User: The target is acylphosphatase from Chitinophagaceae: MIKTVNITVYGKVQGVFYRASAKQMADNLGIQGWVKNTSQGNVAILATGDEFALQQFISWCKQGPSRALVTDVEINYCDTVLITGFTIIR

The starting binder is a nanobody, numbered sequentially: EVQLVESGGGLVQPGGSLRLSCAASGGTSSSDRDGWFRQAPGKEREFVAAINLKFGLTAYADSVKGRFTISADNSKNTAYLQMNSLKPEDTAVYYCAKKDISGKIDWGQGTLVTVSS

Predicted complex (target, then binder):
């Protein structure tokens, strides 16, 4: 079953290669969607995939790349959005 | 053809522990993705835990965090779910799942876990 989730990542997560690392992980897990930095200093992600892939991607998001310090991750399931590819939005 | 067989289910008192196993046979076990799902009577099947040894990832449902631990032994093509501090609400049929590179998910037949005094 394909689901879509909005993810907000809090912490020291900008300027630490978070977006590039998230794209690499999403591509490896078969997650479609996008990732961007927010004006509030967070990282926002839209992720579409099966529940198996989404749960593993969410687990990675809680860790992030080695330079990141993730303090919280907010998860909100939403209506399914079908997207081709996983892109970094600037 | 991959066949998944769960074992380790049974009746246990609240606060007790069980260890579920999921052995794969009869096909390729190239999947790096092992998971456990459960279904209580009258409810939808829900995610419990997943492990991906290739990327060093584990994931747990909020309802089981800190109590359940997923692991896998690739040399035995077996995934495990250690369940501690069991509660009556953990009562369900537990299914193992493996996802191969093509995106196909193979499911086990299920093992019943009953938590009751």

Advisor: All structures and outcomes here are predicted rather than measured, and real binding may differ.

User: Consider K99R in CDR3. The binder's K99 forms a salt bridge with target D50 and packs against target F52. Does it raise, lower or preserve binding?

Advisor: It lowers predicted binding, so the starting sequence remains the working design. No reliable pose emerges. Arginine keeps the charge, but its larger tip may not fit in these surroundings.

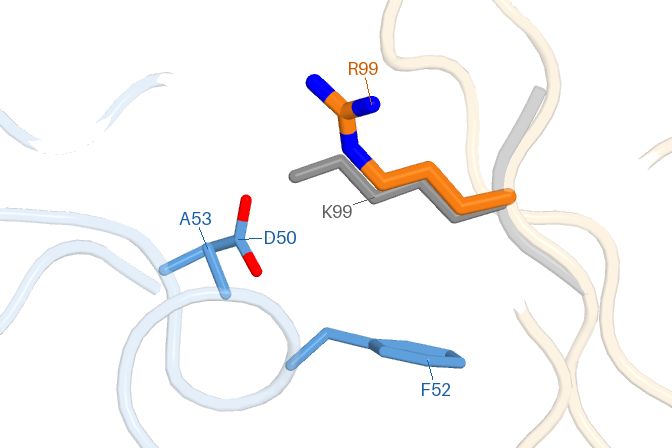
K99R overlaid on the earlier pose, with the old side chain gray, the new one orange, and target D50, F52 and A53 blue. Throughout, dashed lines are the polar contacts of just the one model drawn; only those that persist from model to model count as bonds in the text.

User: Imagine a mutant differing only by I105W, where CDR3 grazes target F52. How would its affinity compare?

Advisor: Predicted affinity is lower, and the binder's placement is uncertain. Tryptophan may be too bulky here.

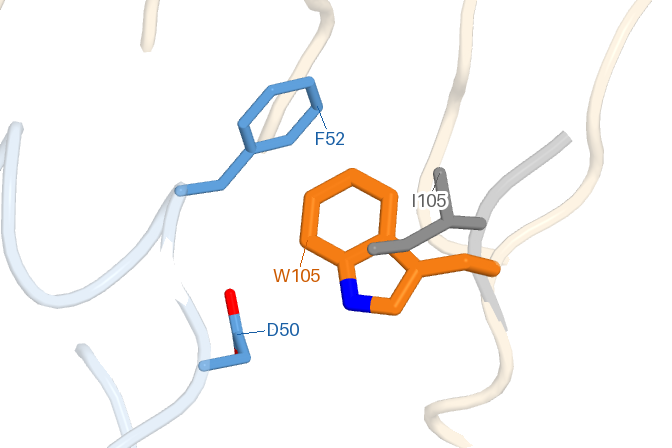
I105W with target D50 and F52.

User: Keep, cut or indifferent on F55Y with K99I? Binder F55, in CDR2, rests against target M25 and N28, while K99 pairs with target D50.

Advisor: Cut; modelled binding worsens, with no dependable pose. Isoleucine cannot form the salt bridge, a plausible cost, though either substitution could be responsible.

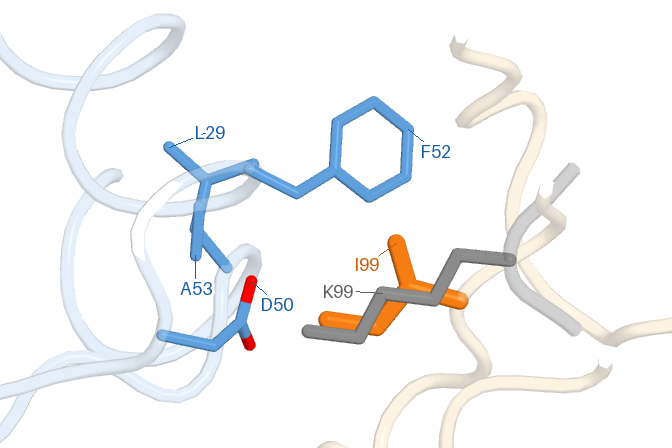
K99I with target L29, D50, F52 and A53.

User: What does R33Y in CDR1 do to binding? The arginine lies against target F52.

Advisor: Predicted binding is preserved, and the working design stands. Tyrosine touches target L29, F52 and Q56, so the position appears to accept a ring without profiting from the extra contact.

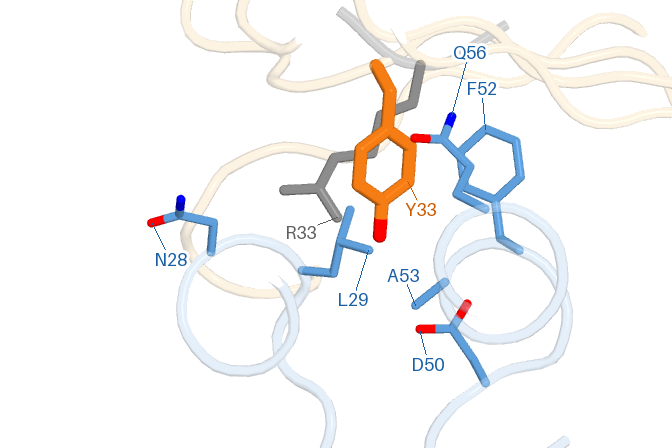
R33Y with target residues including L29, F52 and Q56.

User: How would F55Y with I105F compare? Binder F55 meets target M25 and N28, and I105 skims target F52.

Advisor: Expected affinity is lower, without a trustworthy pose. A ring at 105 may crowd the interface, but the pair's effects cannot be separated.

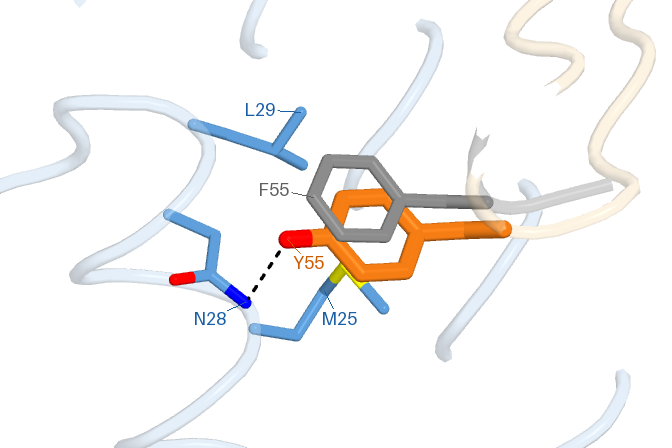
F55Y with target M25, N28 and L29.

User: Your call on D34I, at a CDR1 residue that only brushes target F52?

Advisor: Cut; computed binding worsens and the pose is unresolved. So faint a contact explains little, though aspartate might help shape the loop.

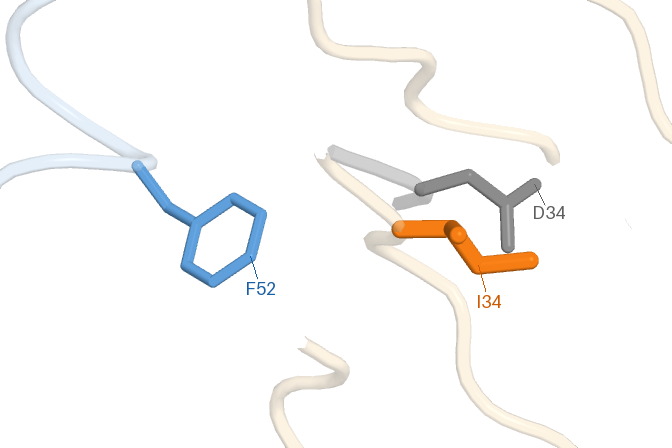
D34I with target F52.

User: Consider A50L with F55L, both in CDR2. Binder A50 contacts target F52 and Q56, and F55 contacts target M25 and N28.

Advisor: Predicted binding holds level, and neither is adopted. L50 adds target Q55, while L55 shifts to target L29. Binder N52 gains a hydrogen bond to target Q56 and binder A97 meets target F52, but binder L57 leaves target W60. Gains and losses may cancel.

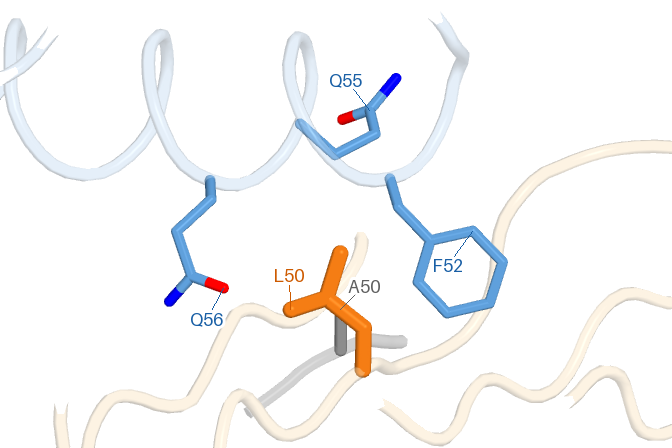
A50L with target F52, Q55 and Q56.

User: Imagine D34E with T58S. Binder D34 grazes target F52, and the backbone of T58, in CDR2, hydrogen-bonds to target S59.

Advisor: Modelled affinity is lower, with no settled pose. Both substitutions are conservative and serine retains the backbone groups, so the contacts leave this unexplained.

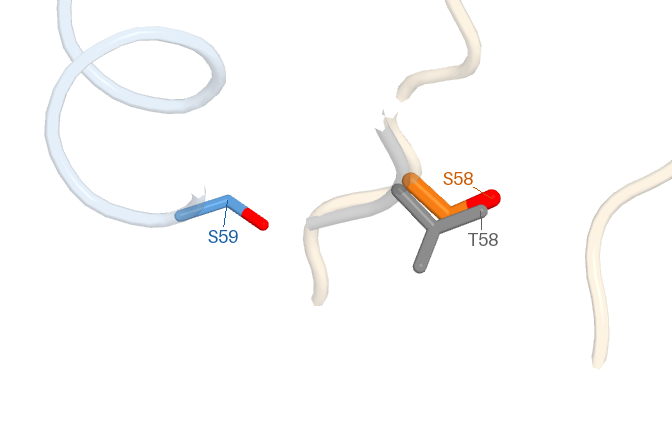
T58S with target S59.

User: Keep or cut I51V? This CDR2 residue makes a backbone hydrogen bond to target Q56.

Advisor: Indifferent; predicted binding is flat, so I51 stays. Valine only brushes target Q56, suggesting that this hydrogen bond contributes little.

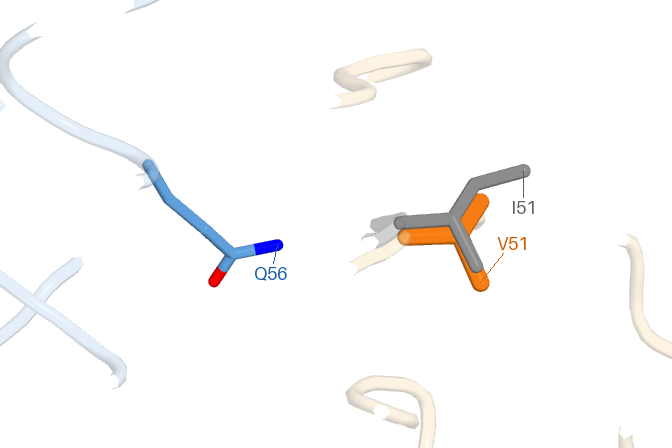
I51V with target Q56.

User: What does I51Y with T58V do? The old residues bond through their backbones to target Q56 and S59, respectively.

Advisor: It lowers expected binding and leaves the pose uncertain. Tyrosine's bulk or the loss of threonine's hydroxyl could disturb CDR2.

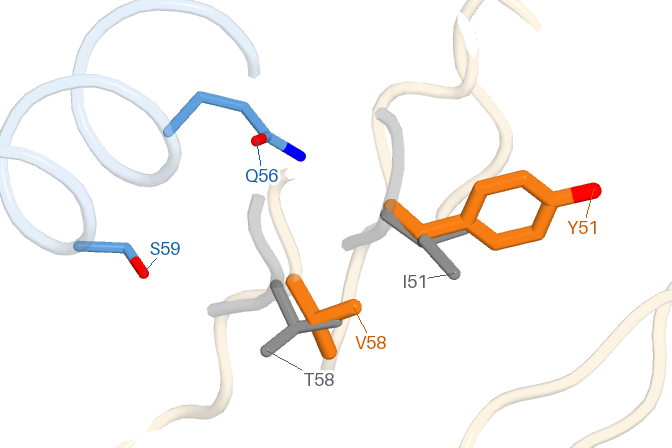
I51Y and T58V with target Q56 and S59.

User: How would R33Q compare, replacing the binder arginine that lies against target F52?

Advisor: Predicted affinity is far higher, and this mutant becomes the working design. Glutamine still packs against target F52, and now also touches and hydrogen-bonds to target Q56. Binder N52 bonds to that residue too. A compact, neutral amide probably suits this polar partner better than arginine or tyrosine does.

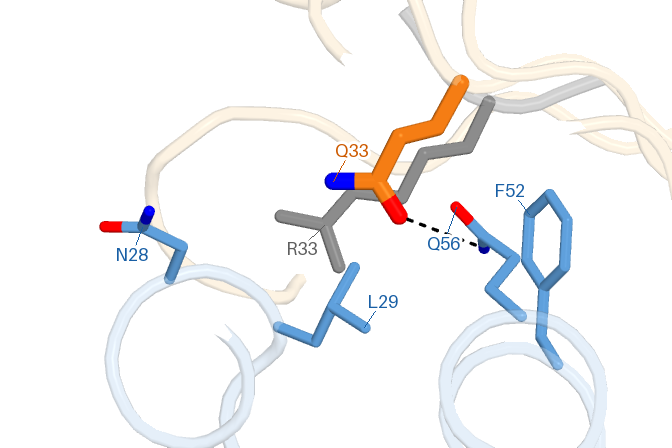
R33Q with target N28, L29, F52 and Q56.

User: Your call on A59N with I105F? Binder A59, just past CDR2, sits against target Q55, and I105 skims target F52.

Advisor: Cut; modelled binding worsens sharply, with no credible pose. Every mutant with a ring at 105 has fared worse, which suggests crowding, although asparagine may contribute.

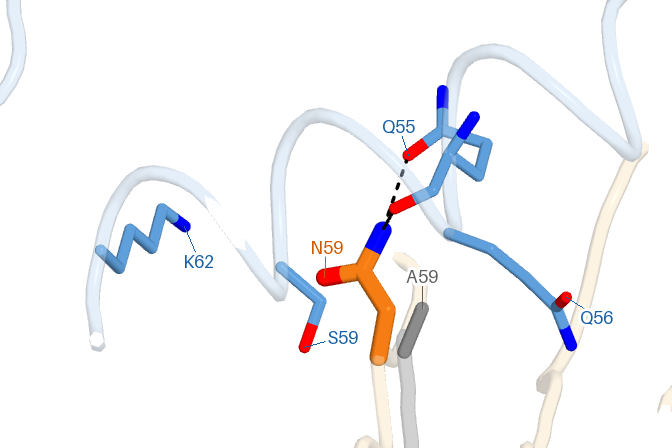
A59N with target Q55, Q56, S59 and K62.

User: Consider G35F with A59G. Binder G35, in CDR1, lightly touches target F52, and A59 contacts target Q55.

Advisor: Predicted binding falls steeply, and the binder has no clear placement. A ring may not fit where glycine was, and removing alanine's methyl could cost packing.

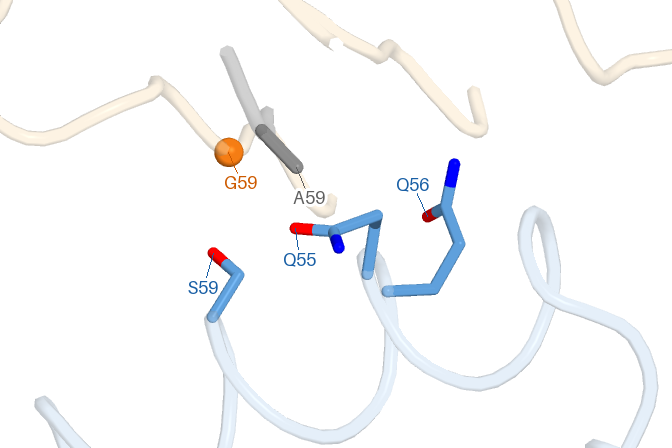
A59G with target Q55, Q56 and S59.

User: Imagine F55Y with L57I in CDR2. Binder F55 lies against target M25 and N28, and L57 against target Q56 and W60.

Advisor: Expected affinity is higher, and both join the working design. Y55 keeps the same partners, while I57 retains target Q56 and trades W60 for M25. Binder F47 loses contact with target E51. The pair may fit the helical surface around target M25 better, but neither earns the credit alone.

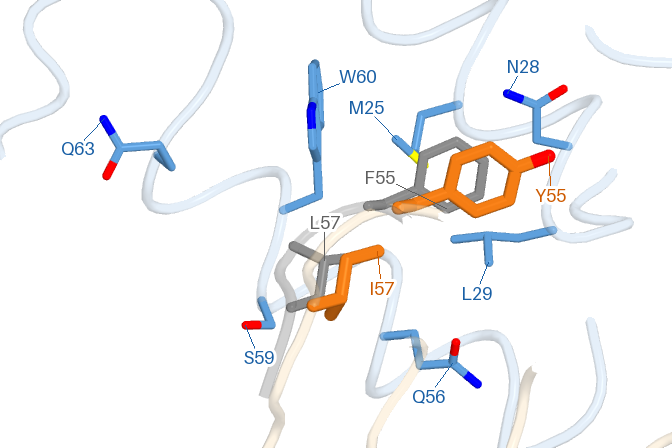
F55Y and L57I with target residues including M25, N28, Q56 and W60.

User: Keep or cut G35W with A97Y? Both old residues, in CDR1 and CDR3, just reach target F52.

Advisor: Cut; computed binding is much worse, with no reliable pose. Two large rings probably overfill the space that target F52 occupies.

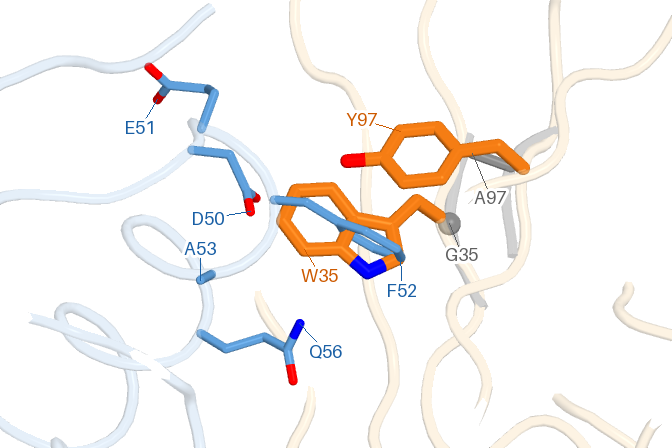
G35W and A97Y overlaid on the earlier pose, with target residues including F52 and Q56.

User: Consider K99R on the current working design. The lysine still pairs with target D50 and packs against target F52.

Advisor: It raises predicted binding and is carried forward. Arginine keeps the salt bridge, packs against target D50, F52 and A53, and hydrogen-bonds to the backbone of target L29. Binder F47 regains target E51, and binder A97 packs against target F52. The same substitution hurt the starting design, so the intervening changes probably let arginine's broad tip reach several partners.

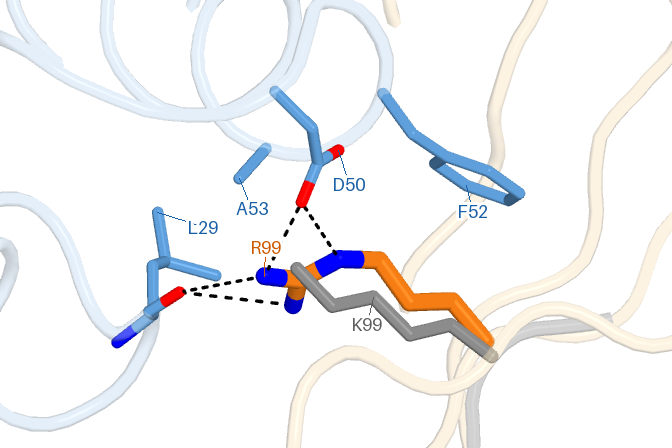
K99R with target L29, D50, F52 and A53.

User: How would K54R in CDR2 with K104R in CDR3 compare? Neither lysine touches the target consistently.

Advisor: Predicted affinity is comparable, so the lysines stay. The arginines make no lasting contact either, which likely explains the flat result.

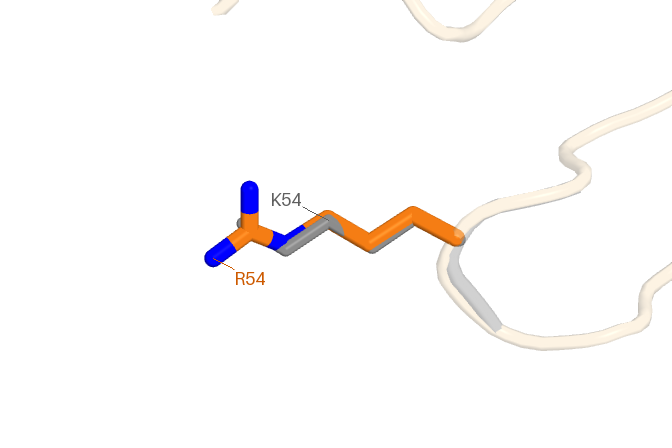
K54R, with no target residue close enough to draw.

User: Which design is best overall, and what does this target want?

Advisor: The best carries R33Q, F55Y, L57I and K99R, with a confidently modelled interface and far better predicted binding than the start: EVQLVESGGGLVQPGGSLRLSCAASGGTSSSDQDGWFRQAPGKEREFVAAINLKYGITAYADSVKGRFTISADNSKNTAYLQMNSLKPEDTAVYYCAKRDISGKIDWGQGTLVTVSS

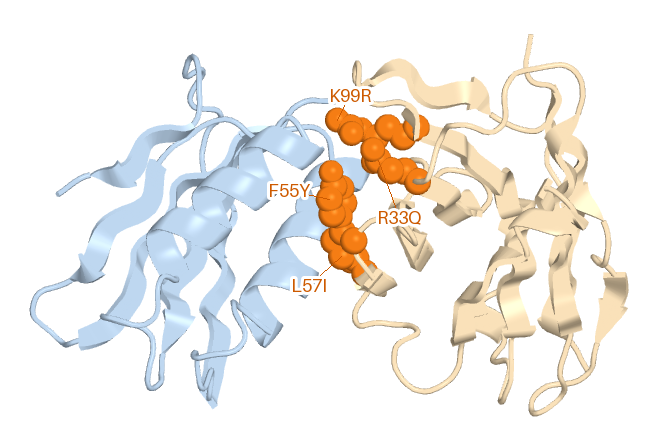
The final complex, with the target pale blue, the binder pale orange and the substituted side chains as orange spheres.

The predictions favor enclosing target F52 with binder Q33, F37, F47, A50, A97, R99 and I105. They favor a neutral amide at binder 33, the clearest single gain, which joins binder N52 in hydrogen-bonding to target Q56. Binder 99 is best positively charged to meet target D50, with arginine preferred only after the other substitutions are in place.

Around CDR2, they favor aromatic Y55 and branched I57 together against target M25, with Y55 also hydrogen-bonding to target N28 in the final model. Binder T58 holds target S59 through its backbone, and small A59 fits against target Q55.

The predictions argue against rings at binder 35, 97 and 105, and against replacing binder D34, T58 or A59, though much of that evidence comes from paired substitutions. Near target F52, they favor well-placed polar groups over added bulk.